Target, a DUF5626 domain-containing protein: MKKTFLILGLAALFSFGAQEVQAEAEQTVGDQGKIVYDLEQGGTQSFVVVTPAGENMFIEVEERPNFLRTVKNGNYKISAATPGQWKAEYQITISGNKITKAYSPSMVAYTGSFTSAKLSVDNTKQATYYLKRKVSLITTSINLRAKLLTNSISISY

Starting design, an 89-residue minibinder: MEELFRRLKKGLARLYNLKSREEERAFIEAVIKLGGNLSEEQQEQIRWILRFMREARFKTGRQAYRYVMSLEESIGPSAAETILEALAQ

Backbone model:
Amino acid sequence: MKKTFLILGLAALFSFGAQEVQAEAEQTVGDQGKIVYDLEQGGTQSFVVVTPAGENMFIEVEERPNFLRTVKNGNYKISAATPGQWKAEYQITISGNKITKAYSPSMVAYTGSFTSAKLSVDNTKQATYYLKRKVSLITTSINLRAKLLTNSISISY
Amino acid sequence: MEELFRRLKKGLARLYNLKSREEERAFIEAVIKLGGNLSEEQQEQIRWILRFMREARFKTGRQAYRYVMSLEESIGPSAAETILEALAQ
């Protein structure tokens, strides 16, 4: 039978050290908020960052299958989450070295709530999912942004 | 607790040694199957948590344990237990 780990109840007493767990996460890419997806490598690339507020953020850019890729164009899914608290994602189409479309926005708040959300192609080189999230009395902007560069997509938030 | 942390460290090593997205997906889906009766929301949370842990590269079983337990209030005891049991196998 499933053995309920009584240990889990005792471990709740150690949960107050969540910041210690964050401190052990290694920043692999994205110095000073520089998260760079390599278009030449492609595929799925993932990034762990610690925000100025000390929260973990997991960012992922995934190259999507595209039956319209007769040239070097594609669809990419940009996702971000603080696990256990929220997640958000959207997709972009890149054609002719331009962002031509941003679509399929999705957001989930497991804690707090999203109070505003707007997905925009800001210009031919930039798309942003403008998000505001409220937890208790505090509202923060997430603004998950993709900027198209020569051989990469730069992510900021 | 020392034996649990030792087992968790071994589970982290298995997670870190995955070589492809297909292997990662298969590992995560196997973890979810161990949980039984998890809601679709809990399953999705586990997917995000395990992908995060794989990228975060926790160095000790104690660190991983504290991280998962810090999430228990938001994801529920069943989801937290599922992750820990799977990693401690």

The site lay across target strands bearing Ser46, Val48, Phe58, Glu60 and Lys87, and loops bearing Pro83, Gly84 and Tyr110. The binder met it mainly through helix 3. All structures and binding effects described here were computed, not measured. Each design applied replacements to the incumbent, the best binder up to that point.

Ala56Leu enlarged a helix 3 residue that grazed target Glu26 and Val48. With the starting design as the baseline, it sharply lowered predicted affinity. No reliable pose emerged, and the position may have lacked room for leucine.

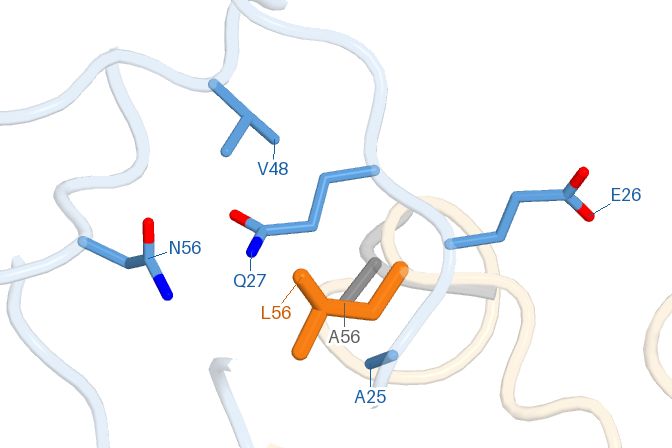
Ala56Leu near target Glu26, Val48 and Asn56, with the old side chain gray, the new one orange and target residues blue. Each close-up shows one of several predicted models, with close polar atoms joined by dashes; the text goes by what most predictions agree on, which may be fewer bonds.

Tyr65Asp replaced a helix 4 ring that brushed target Ile7 and Ala11. Applied to the incumbent, it strongly disfavored modelled binding. The binder could not be placed with confidence. Such faint contacts hardly explained the loss, so the ring may have supported the binder's own fold.

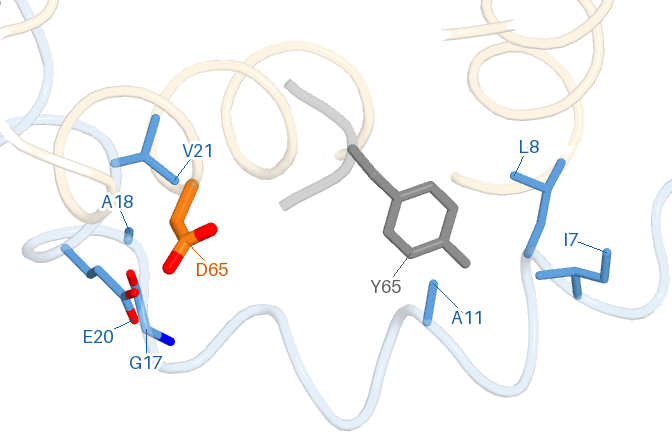
Tyr65Asp laid onto the earlier pose, with target Ile7, Leu8 and Ala11.

Glu55Leu+Glu81Ile made two acidic positions hydrophobic. Glu55, in helix 3, lay against target Ser46, Val48 and Phe58, while Glu81, in helix 5, skimmed target Lys3 and Thr4. The pair appeared to compromise predicted binding severely. It gave no dependable pose, and neither replacement could be blamed separately.

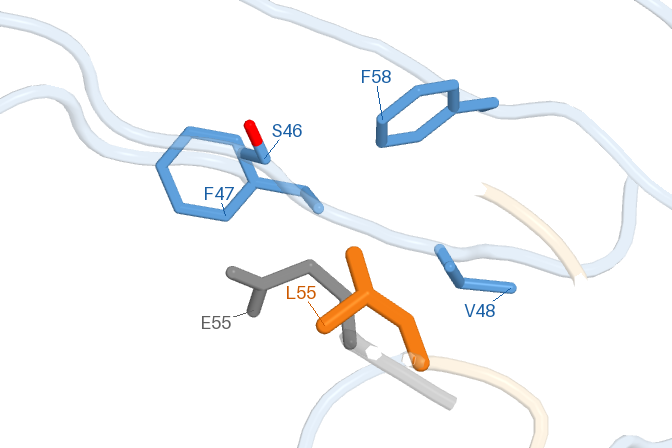
Glu55Leu with target Ser46, Val48 and Phe58.

Lys9Arg+Gln63Glu changed a helix 1 lysine with no lasting target contact and a helix 4 glutamine that rested on target Glu24. Binding was expected to increase, and this design became the incumbent. Neither new residue held a contact, but the pose shifted and binder Arg21 gained a hydrogen bond to target Ser46, suggesting an indirect benefit.

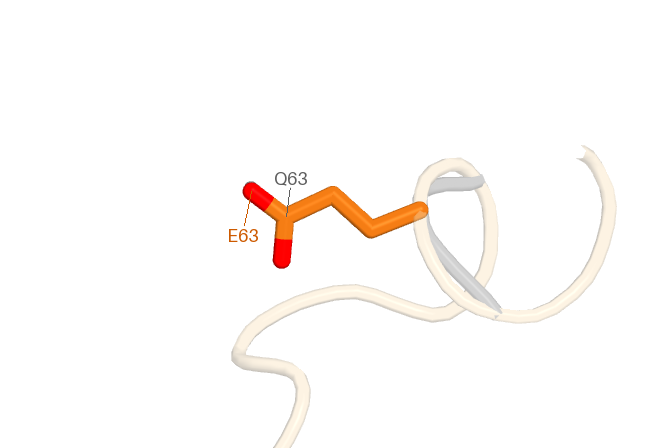
Gln63Glu, with the old binder laid onto the new pose and no target residue close enough to draw.

Glu23Ile+Glu55Gln altered a helix 2 residue without a steady target partner and neutralized the glutamate lying on target Ser46, Val48 and Phe58. The computed call was far worse. No trustworthy pose remained to show whether the glutamine or the isoleucine was responsible.

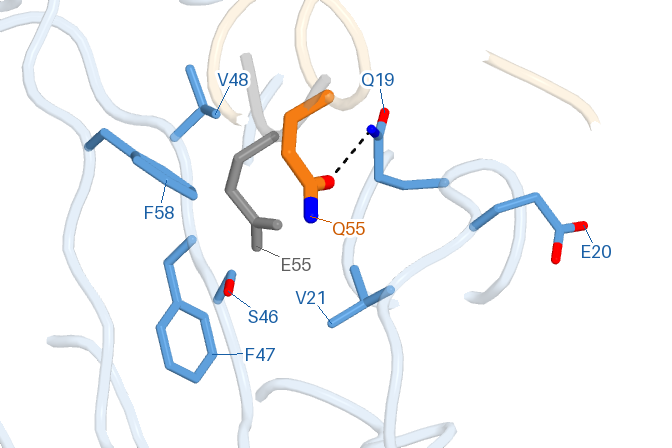
Glu55Gln with target Val21, Ser46, Val48 and Phe58.

Asn17Leu+Glu55Asp changed a helix 1 residue that held no target contact and shortened the same glutamate over target Ser46, Val48 and Phe58. The prediction was a much poorer binder, with an uncertain placement. Keeping the negative charge at position 55 was not enough, at least alongside Leu17.

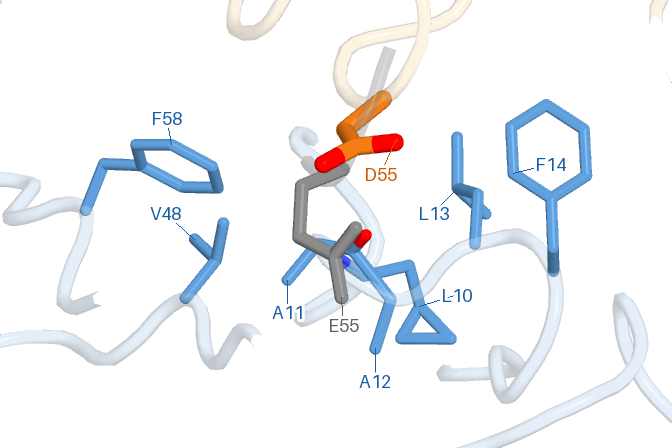
Glu55Asp with target Phe14, Val48 and Phe58.

Lys19Tyr+Phe52Tyr replaced a loop lysine that grazed target Gln19, Glu20 and Val21, and a helix 3 ring seated among target Val48, Asn56, Phe58 and Pro83. Against the incumbent, it lowered predicted affinity. In a shifted pose, binder Tyr19 kept no contact, while Tyr52 hydrogen-bonded to target Asn56 but lost target Phe58. The polar bond may have been a poor trade for aromatic packing, though Tyr19 could also have contributed.

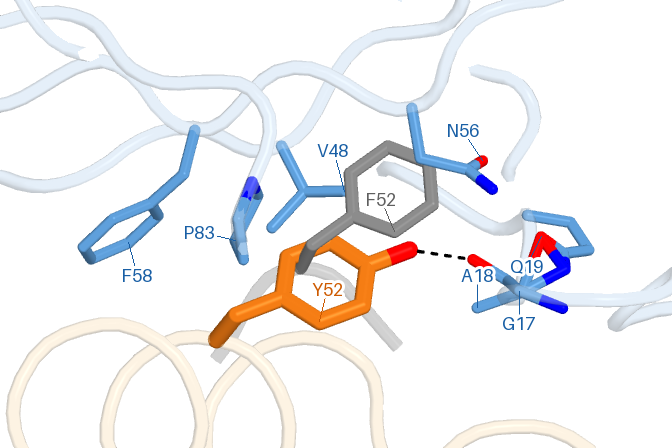
Phe52Tyr with target Val48, Asn56, Phe58 and Pro83.

Asn17Arg+Lys59Pro changed helix 1 and the loop after helix 3, at positions without persistent target contacts. The pair favored modelled binding and was carried forward. The pose moved, but neither new residue engaged the target, so contacts did not explain the gain. Proline may have stiffened the loop, although its effect was not isolated.

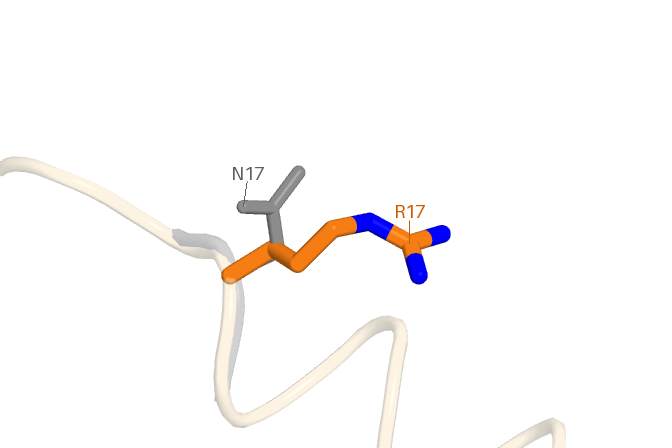
Asn17Arg, with the old binder laid onto the new pose and no target residue within drawing range.

Ala56Trp+Ser74His enlarged the alanine bordering target Val48 and a helix 4 serine that hydrogen-bonded to the backbone of target Gly84. It appeared to damage predicted binding badly, leaving no credible pose. Crowding at position 56 would fit the earlier leucine result, but removing the serine hydroxyl was another possible cause.

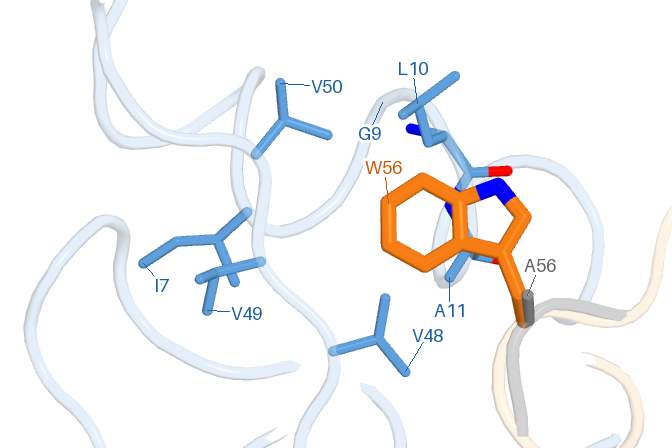
Ala56Trp laid onto the earlier pose, with target Val48, Val49 and Val50.

Glu55Thr changed only the residue lying on target Ser46, Val48 and Phe58. Binding was expected to rise, and this design became the incumbent. Thr55 kept those partners in an adjusted pose. Its compact, uncharged side chain, with both a methyl and a hydroxyl, plausibly suited a mostly nonpolar patch edged by serine. Leucine, glutamine and aspartate each lacked that combination, though all had come with a second replacement.

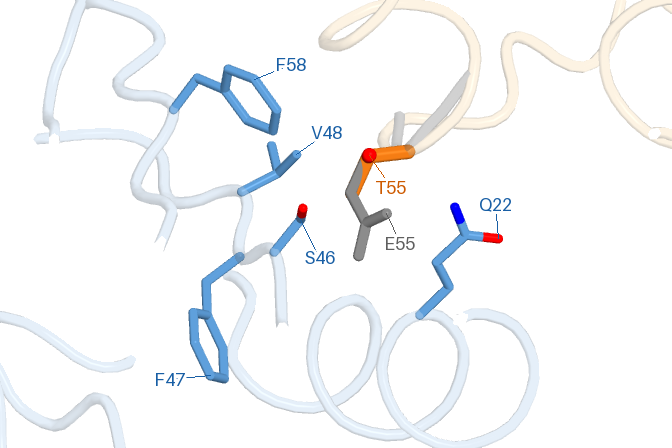
Glu55Thr, with the old binder laid onto the new pose beside target Ser46, Val48 and Phe58.

Ala13Lys added a charge at a helix 1 position with no regular target partner. The computed call was about the same, and the incumbent stayed. Although the pose shifted, the lysine also found no partner, consistent with a position outside the interface.

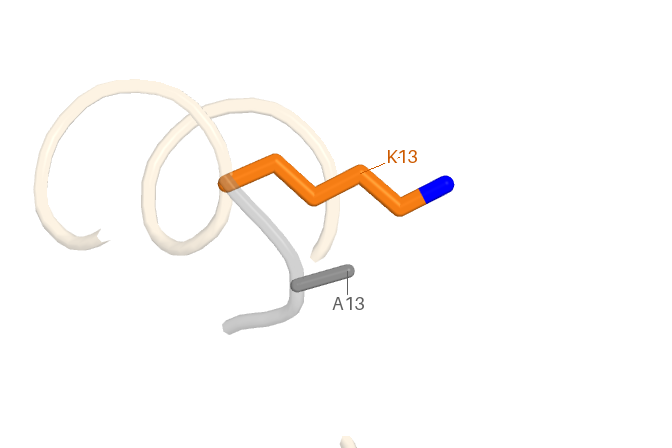
Ala13Lys, with no target residue near enough to show.

Gln45Met+Arg57Trp replaced a helix 3 glutamine that leaned on target Tyr110 and a loop arginine without a stable target contact. The result was predicted to be a far weaker binder. Its pose was unresolved, leaving it unclear which of the two more hydrophobic side chains mattered.

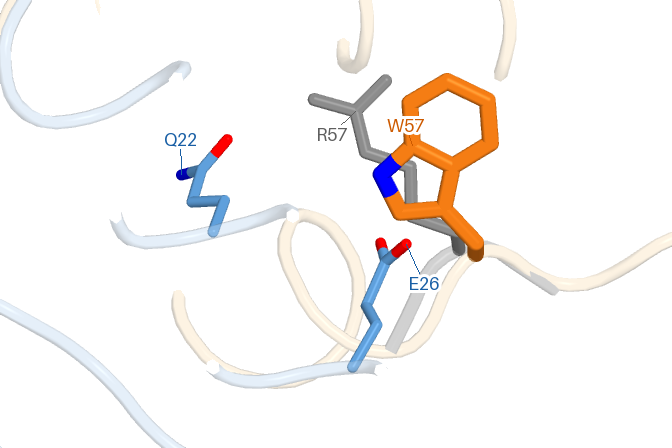
Arg57Trp laid onto the earlier pose, with target Gln22 and Glu26.

Phe27Leu+Trp48Asp changed a helix 2 ring that held no target contact and the helix 3 tryptophan spanning target Phe58, Ser79, Ala81 and Lys87. Relative to the incumbent, it greatly lowered predicted affinity. Binder Leu27 stayed unengaged, and Asp48 retained only target Lys87, forming a salt bridge. The binder shifted, gaining contacts from its Gln45 to target Gly84 and its Ile49 to target Pro83. However, its Arg21 and Ser74 lost their hydrogen bonds to the target backbone, and its Thr55 left target Ser46. A charge pair probably could not replace the broad indole surface, although Phe27Leu might also have disturbed the fold.

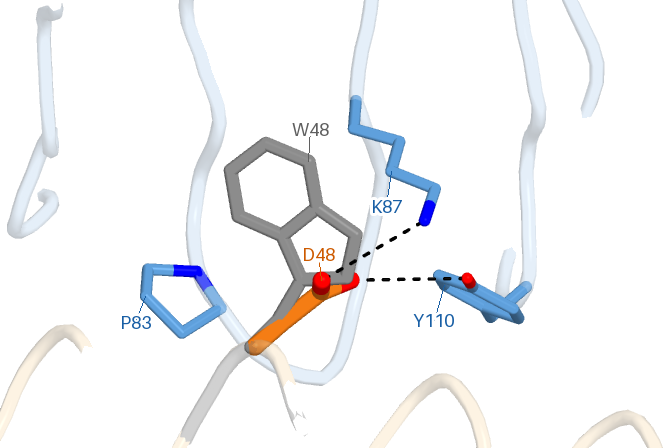
Trp48Asp, with the old binder laid onto the new pose beside target Pro83, Lys87 and Tyr110.

Arg21Val+Phe52Leu removed a helix 2 arginine that by then hydrogen-bonded to target Thr44 and Ser46 and formed a salt bridge with target Glu60. It also replaced the ring among target Val48, Asn56, Phe58 and Pro83. The pair disfavored modelled binding. Binder Val21 merely brushed target Phe14 and Phe16, whereas Leu52 kept the ring's partners. The shifted pose added packing from binder Ile49, Thr55 and Ala56 to target Pro83, Phe47 and Val48, respectively. The lost polar network seemed the likelier cause, though leucine may also have fitted less well.

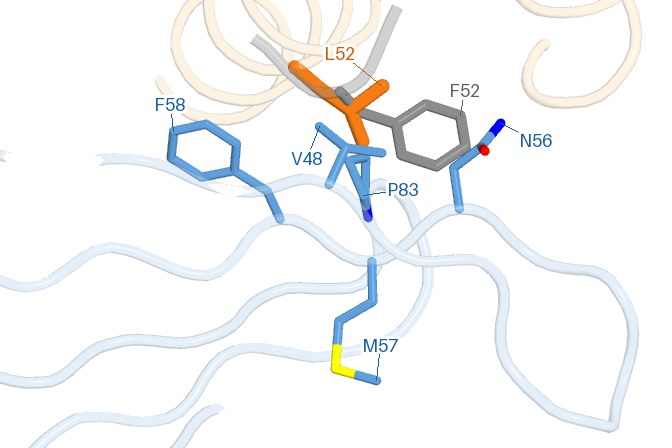
Phe52Leu with target Val48, Asn56, Phe58 and Pro83.

Leu34Val+Tyr67Ile changed a helix 2 leucine lacking steady target contact and a helix 4 tyrosine that lightly touched target Asn56 and Pro83. It appeared to weaken predicted binding drastically, and no reliable placement was found. Both new residues were beta-branched and may have unsettled the binder's helices or core.

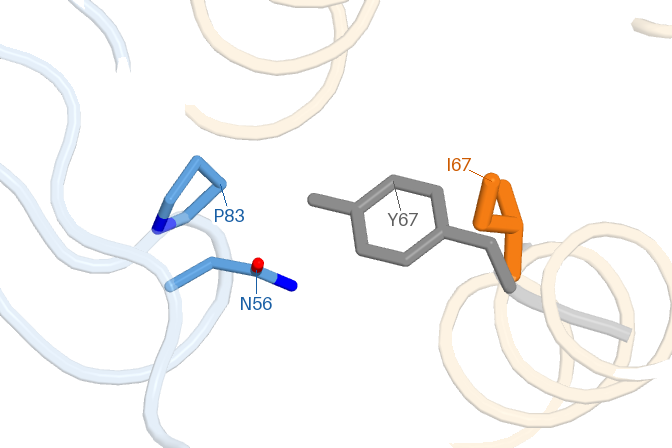
Tyr67Ile laid onto the earlier pose, with target Asn56 and Pro83.

Ala30Val+Ile49Tyr enlarged a helix 2 alanine without a target partner and a helix 3 isoleucine that grazed target Pro83. Binding was expected to fall far below the incumbent's. With no convincing pose, crowding within the binder or against the target loop remained only a guess.

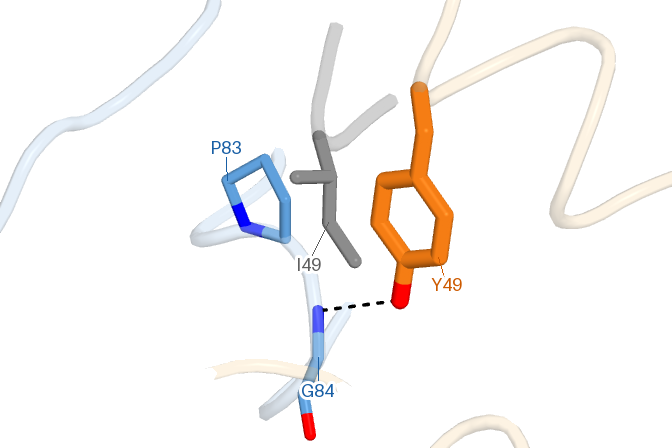
Ile49Tyr with target Pro83 and Gly84.

The best design overall carried Lys9Arg+Asn17Arg+Glu55Thr+Lys59Pro+Gln63Glu. It was predicted to bind far better than the start, with a confidently modelled interface.

Final sequence: MEELFRRLRKGLARLYRLKSREEERAFIEAVIKLGGNLSEEQQEQIRWILRFMRTARFPTGREAYRYVMSLEESIGPSAAETILEALAQ

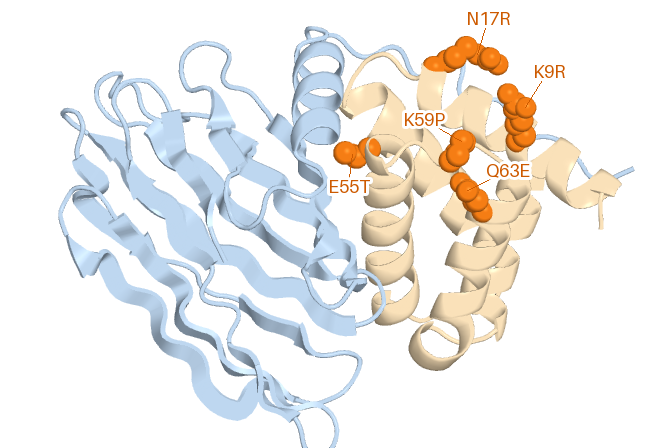
The whole final complex, with the target pale blue, the binder pale orange and side chains that differ from the start as orange spheres.

The predictions favored a binder whose helix 3 presented broad aromatic side chains, Trp48 and Phe52, around target Phe58, with a compact, neutral Thr55 over target Ser46 and Val48. That threonine was the only gain traced to a single replacement. Polar contacts surrounded this center: binder Arg21 reached target Thr44, Ser46 and Glu60, binder Arg51 and Glu44 paired with target Glu60 and Lys87, respectively, and binder Ser74 bonded to the backbone of target Gly84. Binder Glu41 and Gln45 rested on target Tyr110.

The predictions argued against bulk at binder position 56 and aspartate at position 65. Less certainly, because the replacements came in pairs, they also disfavored giving up Trp48 or Arg21, altering Phe52, Gln45, Tyr67 or Ser74, and enlarging Ile49. Changes at positions with little target contact moved predicted binding in both directions, so a sparse contact pattern was no assurance that a position was free to change.